A binder for a β-sheet surface has a mixed chemical problem to solve. Aliphatic and aromatic side chains lie beside threonine hydroxyls and charged groups, and covering any of them means displacing water. The target here, a bacterial Cupin 2 conserved barrel domain protein, offers such a site, built mostly from strands.

Target sequence: MSTFLADLPLAGTLIGTDFAGWTPELRAEFETHSHDGHVGSRLLAETPRARVWEIRLAPGERWHAHRHVLDYFWTAVTPGTSRQHTFDGTTREVSYAAGETRYFHFGPGEFLLHDIENVGAGELIFTTVEHLDGDNAPLDLS

The starting design is a helical minibinder of 66 residues: MTKEEAEEFMKALIDKYAEEIKAREPQKYEAAREFLEMFRQTDLSPEGQKRPVQVVTLQIQNFLKQ

Here is the predicted structure of the unmutated complex.
Amino acid sequence: MSTFLADLPLAGTLIGTDFAGWTPELRAEFETHSHDGHVGSRLLAETPRARVWEIRLAPGERWHAHRHVLDYFWTAVTPGTSRQHTFDGTTREVSYAAGETRYFHFGPGEFLLHDIENVGAGELIFTTVEHLDGDNAPLDLS
Amino acid sequence: MTKEEAEEFMKALIDKYAEEIKAREPQKYEAAREFLEMFRQTDLSPEGQKRPVQVVTLQIQNFLKQ
Repeated sequence: MSTFLADLPLAGTLIGTDFAGWTPELRAEFETHSHDGHVGSRLLAETPRARVWEIRLAPGERWHAHRHVLDYFWTAVTPGTSRQHTFDGTTREVSYAAGETRYFHFGPGEFLLHDIENVGAGELIFTTVEHLDGDNAPLDLS
Repeated sequence: MTKEEAEEFMKALIDKYAEEIKAREPQKYEAAREFLEMFRQTDLSPEGQKRPVQVVTLQIQNFLKQ
């Protein structure tokens, strides 16, 4: 009984709906990675209570679709701009200042499934902390 | 910088602005505290220790610019 959570950050501009501009490859990616818990491109650390991830994207680089089910926050290490596709067929562009931090809460069965692309001119870097002791079991990373 | 020095630096920086951050943006205070607590519970390489210090510093700098 999974529920898509639309509780997204207030920042960002809706630039597409109804899967506008999605390629067949992107649609397939969201299916292939629908339960992919790699919410960052590199796992930096893990304790019994938390995982710390990094996303590091060169200009034009993407991190594939991934599923959030755990409470988490990210901090932008760099300023920049991303484009994100979300499972409901929407697309948003989000701008960041260095140090900007957002927290996301997931109740039982809630999730967010999205990708992220660096559409700016510089490197885009986030540090993300997932809390392992929330309302949902962590996804298997194997 | 040693792990103990990095820990003390981050704590001091958070504590210096704690009341101001808690009053205006309590979630940002909680994020900084959570990051420090996670750092305390991990055994990071010297290179790995630089990112937590950088993140907490950026969090506080971003808050102060608002």

All structures and outcomes here come from computation, with nothing measured in an assay. Each round ranks a variant against the reference, meaning the best design so far, and its replacements carry forward only if it becomes the new reference.

Round 1 changes leucine 58 to proline in the binder's third helix, and the variant ranks far worse. Leu58 rests against target Val77, whereas the proline variant cannot be placed reliably on the target. Proline lacks a backbone amide hydrogen, so it probably disturbs the helix as well as the contact.

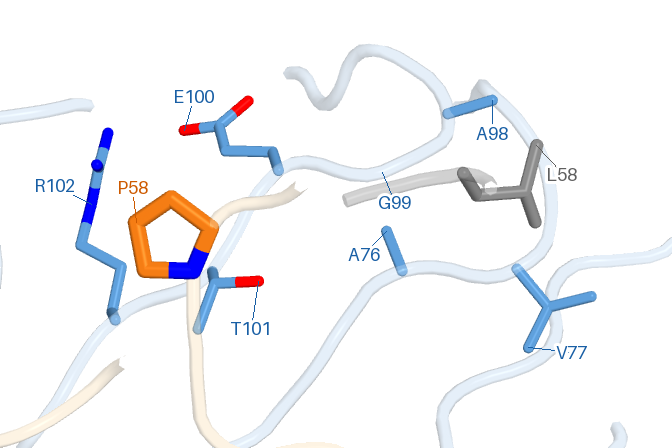
Leucine 58 to proline, overlaid on the reference pose near target Val77, Ala98 and Gly99, with the old side chain gray, the new one orange and target residues blue. These views use one predicted model apiece and draw its polar contacts as dashes; the discussion ignores those that don't recur across predictions.

Round 2, glutamine 54 to tryptophan in the same helix, is predicted to be strongly deleterious. Gln54 only grazes target Val77, and the variant has no dependable binding pose. The indole may be too bulky, though so faint a contact settles little.

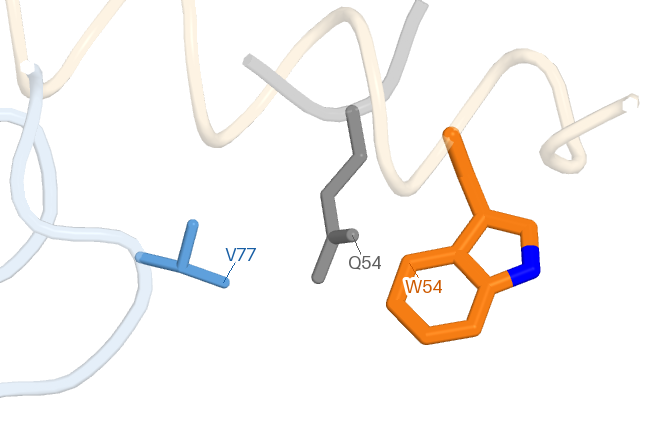
Glutamine 54 to tryptophan, overlaid on the reference pose beside target Val77.

Round 3 pairs glutamate 34 to alanine with glutamine 59 to asparagine, and scores far below the reference. In helix 2, Glu34 forms a salt bridge with target Arg49 and touches Phe73 and His131, while Gln59 in helix 3 hydrogen-bonds to target Thr75. Shortening both could remove these polar links, but the variant's placement is uncertain and neither replacement can be blamed alone.

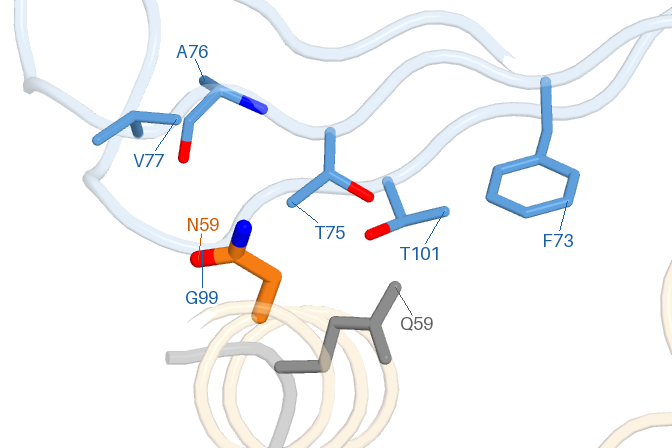
Glutamine 59 to asparagine, near target Phe73, Thr75 and Thr101.

In round 4, glutamine 27 to glycine and leucine 44 to glycine make the modelled interaction much weaker. Gln27, in helix 2, lies against target Tyr103, and the binder's loop residue Leu44 brushes the target's own Leu44. No convincing complex emerges, perhaps because the glycines both remove side chains and loosen the backbone.

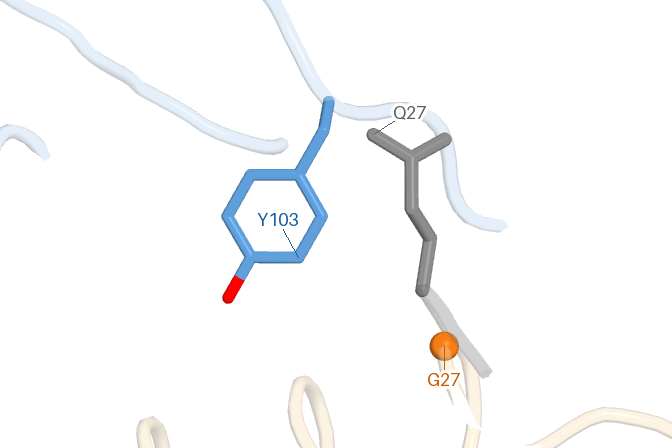
Glutamine 27 to glycine, beside target Tyr103.

Round 5 takes glutamine 59 to tyrosine and ranks far worse. The glutamine both touches and hydrogen-bonds to target Thr75, while the tyrosine variant finds no reliable fit. Tyrosine can form hydrogen bonds too, so the likely requirement is glutamine's particular reach and shape.

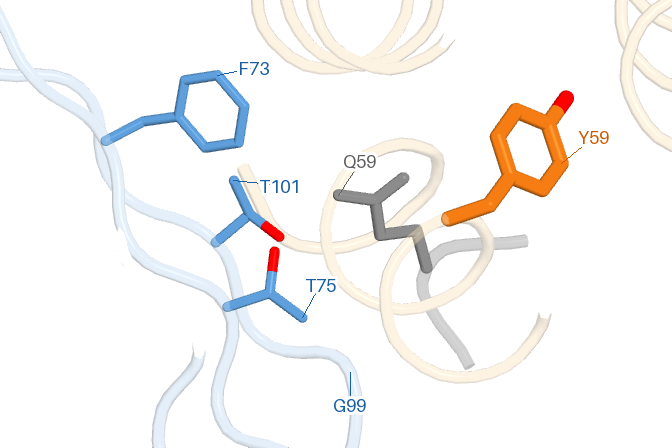
Glutamine 59 to tyrosine, overlaid on the reference pose near target Phe73 and Thr75.

Round 6, lysine 28 to leucine in helix 2, is expected to enhance affinity greatly. Lysine hardly reaches target Thr101, but leucine settles against it and makes a backbone hydrogen bond to target Tyr103. Binder Glu25 also gains a hydrogen bond to Tyr103, while Asn62 loses one to the backbone of target Ala98. Leucine plausibly covers the threonine's methyl group without the cost of burying a charge. This variant becomes the reference.

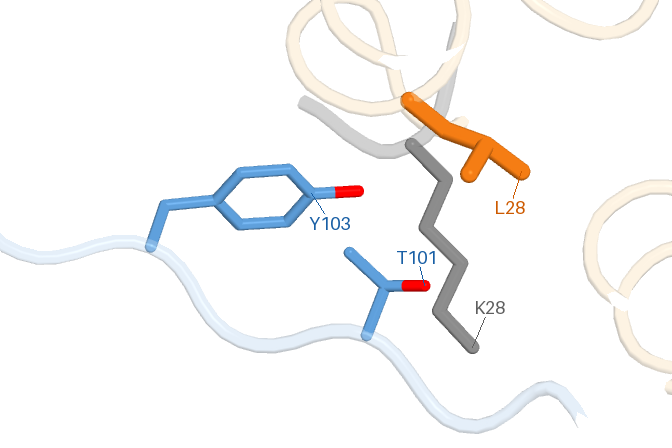
Lysine 28 to leucine, with target Thr101 and Tyr103.

Round 7 combines glutamine 27 to histidine with alanine 31 to valine, both in helix 2, and scores below the new reference. Val31 keeps alanine's contact with target Phe73 and adds Thr101, but His27 has no lasting partner, and the hydrogen bonds from binder Glu25 and Leu28 to target Tyr103 disappear. Either replacement could be responsible.

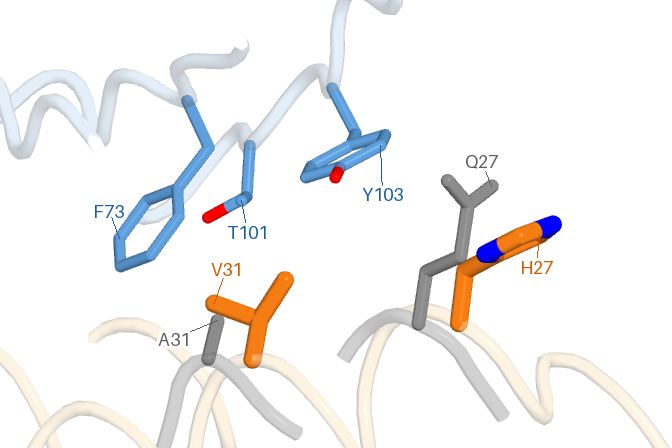
Alanine 31 to valine and glutamine 27 to histidine, with target Phe73, Thr101 and Tyr103.

In round 8, asparagine 62 to tyrosine in helix 3 is predicted to be deleterious. The ring retains target Gly99 and also reaches Ala97 and Glu100, yet binder Glu25 and Leu28 lose their hydrogen bonds to target Tyr103. Making room for a larger residue may shift the binder at a cost elsewhere.

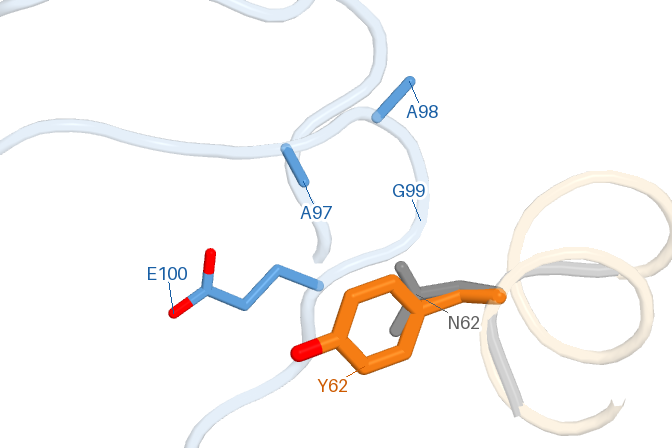
Asparagine 62 to tyrosine, beside target Ala97, Gly99 and Glu100.

Round 9 changes glutamine 27 to leucine, which ranks worse. Leucine only skims target Tyr103, where glutamine makes fuller contact, and binder Glu25 loses its hydrogen bond there. A shorter, branched side chain seems less able to lie along the ring.

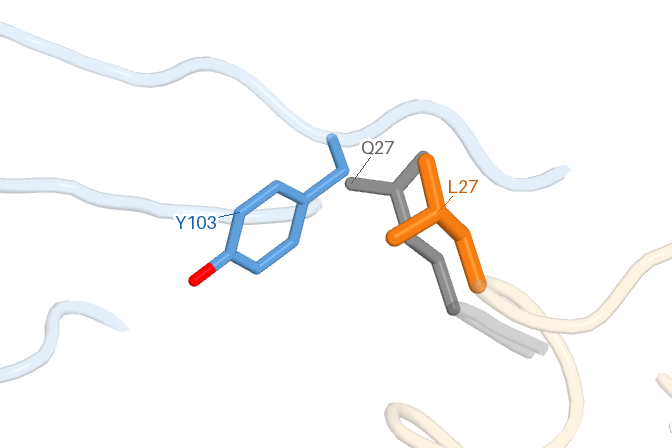
Glutamine 27 to leucine, next to target Tyr103.

With alanine 31 to lysine in round 10, the modelled interaction gets much weaker. Lysine still touches target Phe73 and adds Tyr103, but binder Leu28 comes away from target Thr101, and binder Met38 from target Thr47. A long, charged side chain probably wedges apart surfaces that alanine allows to meet.

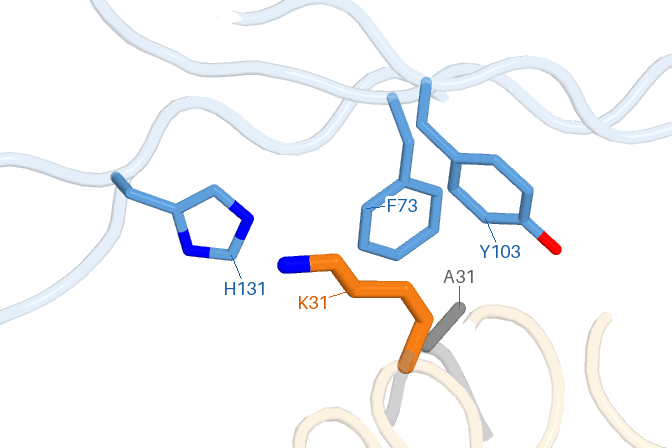
Alanine 31 to lysine, among target Phe73, Tyr103 and His131.

Round 11 brings methionine 38 to isoleucine and glutamine 41 to glutamate, both in helix 2, and scores above the reference. Ile38 keeps target Ala50 and Val52, gives up Ala45 and Thr47, and picks up Val129. Position 41 trades a contact with target Thr47 for a salt bridge to Arg49. Compact nonpolar packing and charge pairing could each contribute, and both replacements carry forward with their effects unseparated.

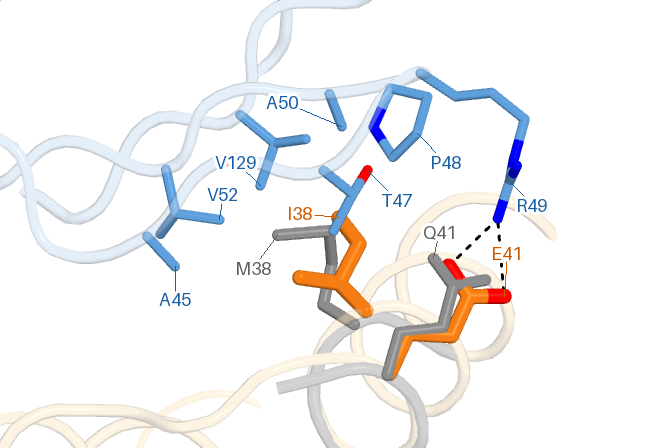
Methionine 38 to isoleucine and glutamine 41 to glutamate, with target Thr47, Arg49, Val52 and Val129.

Round 12, glutamate 25 to leucine in a binder loop, is expected to reduce affinity. Leucine cannot reproduce glutamate's hydrogen bond to target Tyr103 and finds no stable contact instead. Binder Leu28 also loses its backbone bond to that tyrosine, so the added hydrophobicity appears to buy nothing.

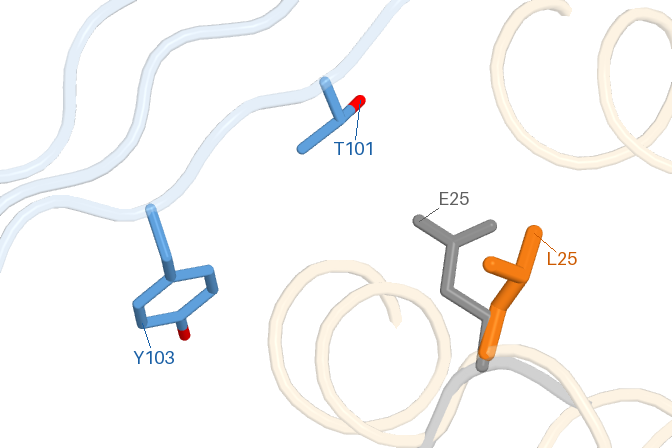
Glutamate 25 to leucine, near target Thr101 and Tyr103.

In round 13, leucine 58 to serine ranks far worse. Serine loses target Val77 and only brushes Ala98 and Gly99. It is presumably too small and polar to cover the valine.

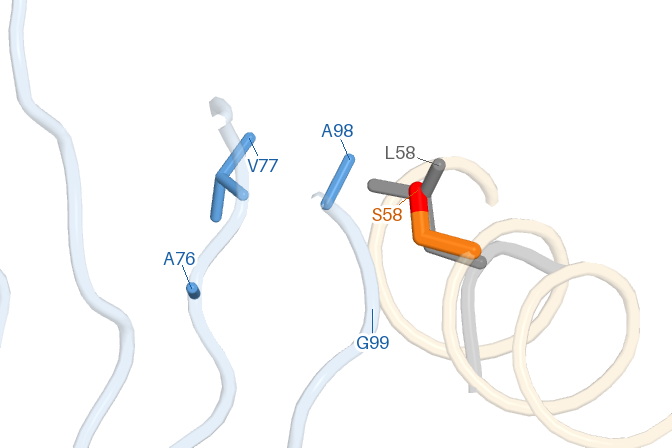
Leucine 58 to serine, with target Val77, Ala98 and Gly99.

Round 14 joins glutamine 27 to methionine with leucine 28 to lysine, a pair predicted to be strongly deleterious. Methionine maintains contact with target Tyr103, but lysine scarcely meets Thr101, and binder Glu25 loses its hydrogen bond. Because this reverses round 6, lysine is the likelier cause, although methionine is not tested alone.

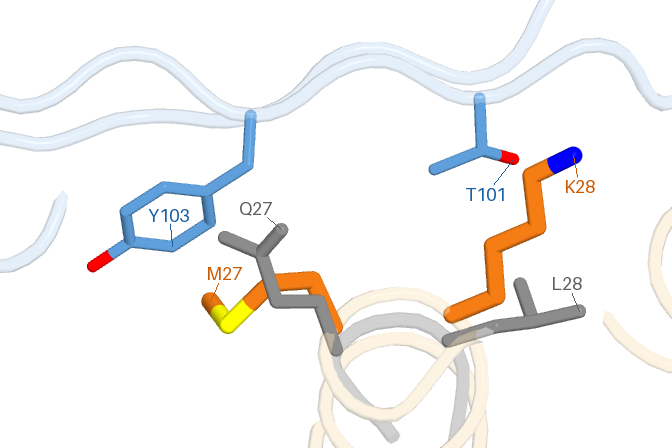
Leucine 28 to lysine and glutamine 27 to methionine, beside target Thr101 and Tyr103.

Round 15, glutamine 27 to arginine, is predicted to be neutral, and the reference stays. Like glutamine, arginine lies against target Tyr103, which fits a preference for a long, flexible side chain. Binder Glu25 loses its hydrogen bond here too, suggesting that this bond alone is not decisive.

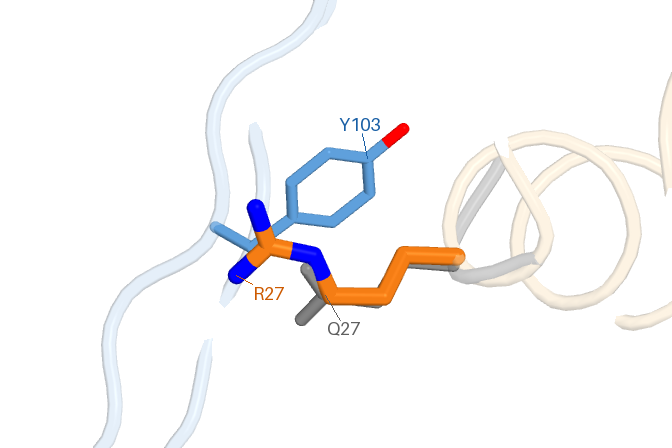
Glutamine 27 to arginine, alongside target Tyr103.

Round 16 changes leucine 58 to lysine and scores far below the reference. Lysine still contacts target Val77, and binder Glu25 loses its bond to target Tyr103, which hardly explains so large a drop. The cost may lie in holding a charge against a nonpolar patch.

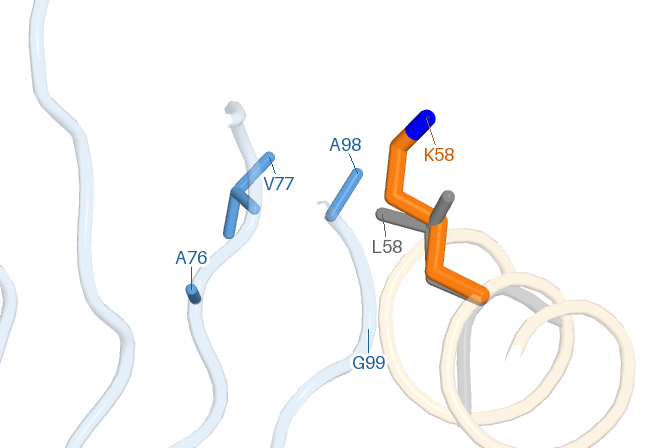
Leucine 58 to lysine, near target Ala76 and Val77.

With proline 52 to phenylalanine in round 17, the modelled interaction gets stronger. This helix 3 proline has no persistent target contact, whereas phenylalanine reaches target Val52. Backbone hydrogen bonds from binder Gln27 and Ala31 to target Tyr103 replace the bonds from Glu25 and Leu28. Ala31 also leans on that tyrosine, while binder Ile38 leaves target Ala50. The gain may reflect new hydrophobic contact, a more regular helix or both, and Phe52 is kept.

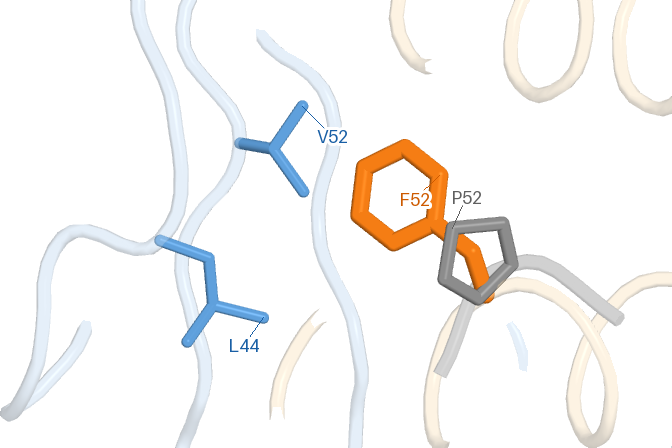
Proline 52 to phenylalanine, with target Leu44 and Val52.

Round 18, glutamate 30 to tyrosine in helix 2, ranks about level and is not kept. Glutamate only grazes target Tyr103, and the new ring has no consistent partner. Backbone bonding to Tyr103 moves from binder Gln27 and Ala31 back to Leu28, and Ala31 stops touching it, so the two arrangements seem comparable.

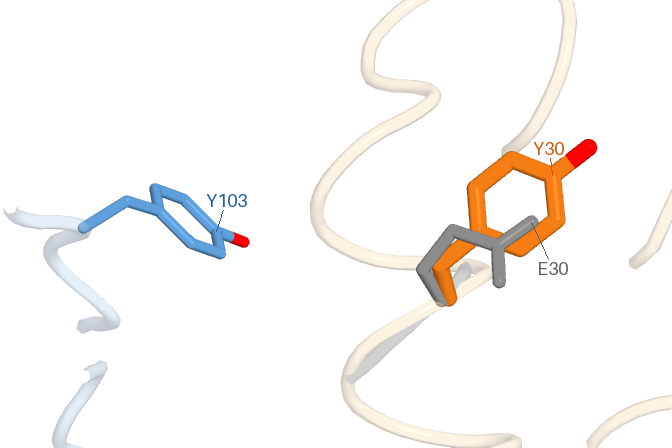
Glutamate 30 to tyrosine, near target Tyr103.

The best design overall is the round 17 variant, which ranks far better than the start and has a confidently predicted interface. It carries lysine 28 to leucine, methionine 38 to isoleucine, glutamine 41 to glutamate and proline 52 to phenylalanine.

Its sequence: MTKEEAEEFMKALIDKYAEEIKAREPQLYEAAREFLEIFRETDLSPEGQKRFVQVVTLQIQNFLKQ

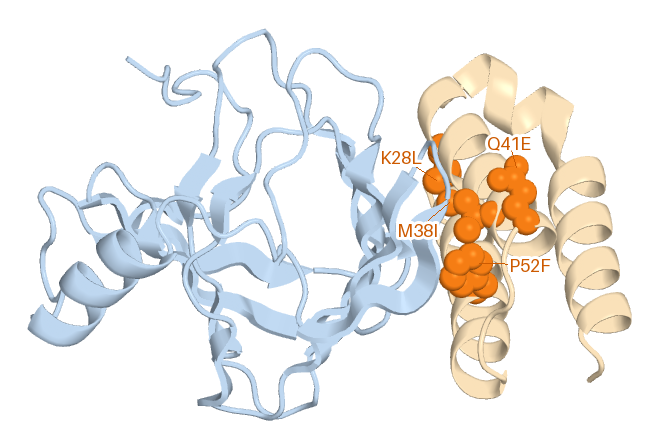
The whole final complex, with the target pale blue, the binder pale orange and side chains that differ from the start as orange spheres.

Against this target, the predictions favor two helices that present a fitted nonpolar face: Leu28 on target Thr101, Leu58 on target Val77, Ile38 and Phe52 on target Val52, and a small Ala31 against target Phe73 and Tyr103. Binder Phe35 and Val55, never varied, complete that face around target Thr127.

Among polar residues, they favor glutamine at binder position 59 for target Thr75, glutamine or arginine at 27 along target Tyr103, and glutamate over leucine at 25. In the final model, binder Glu41 pairs with target Arg49, binder Arg51 with target Glu54, and binder Glu34 with target His131, though none is tested alone. The rankings argue against lysine at 28, 31 or 58, serine or proline at 58, leucine at 27, and large aromatics at 54, 59 or 62.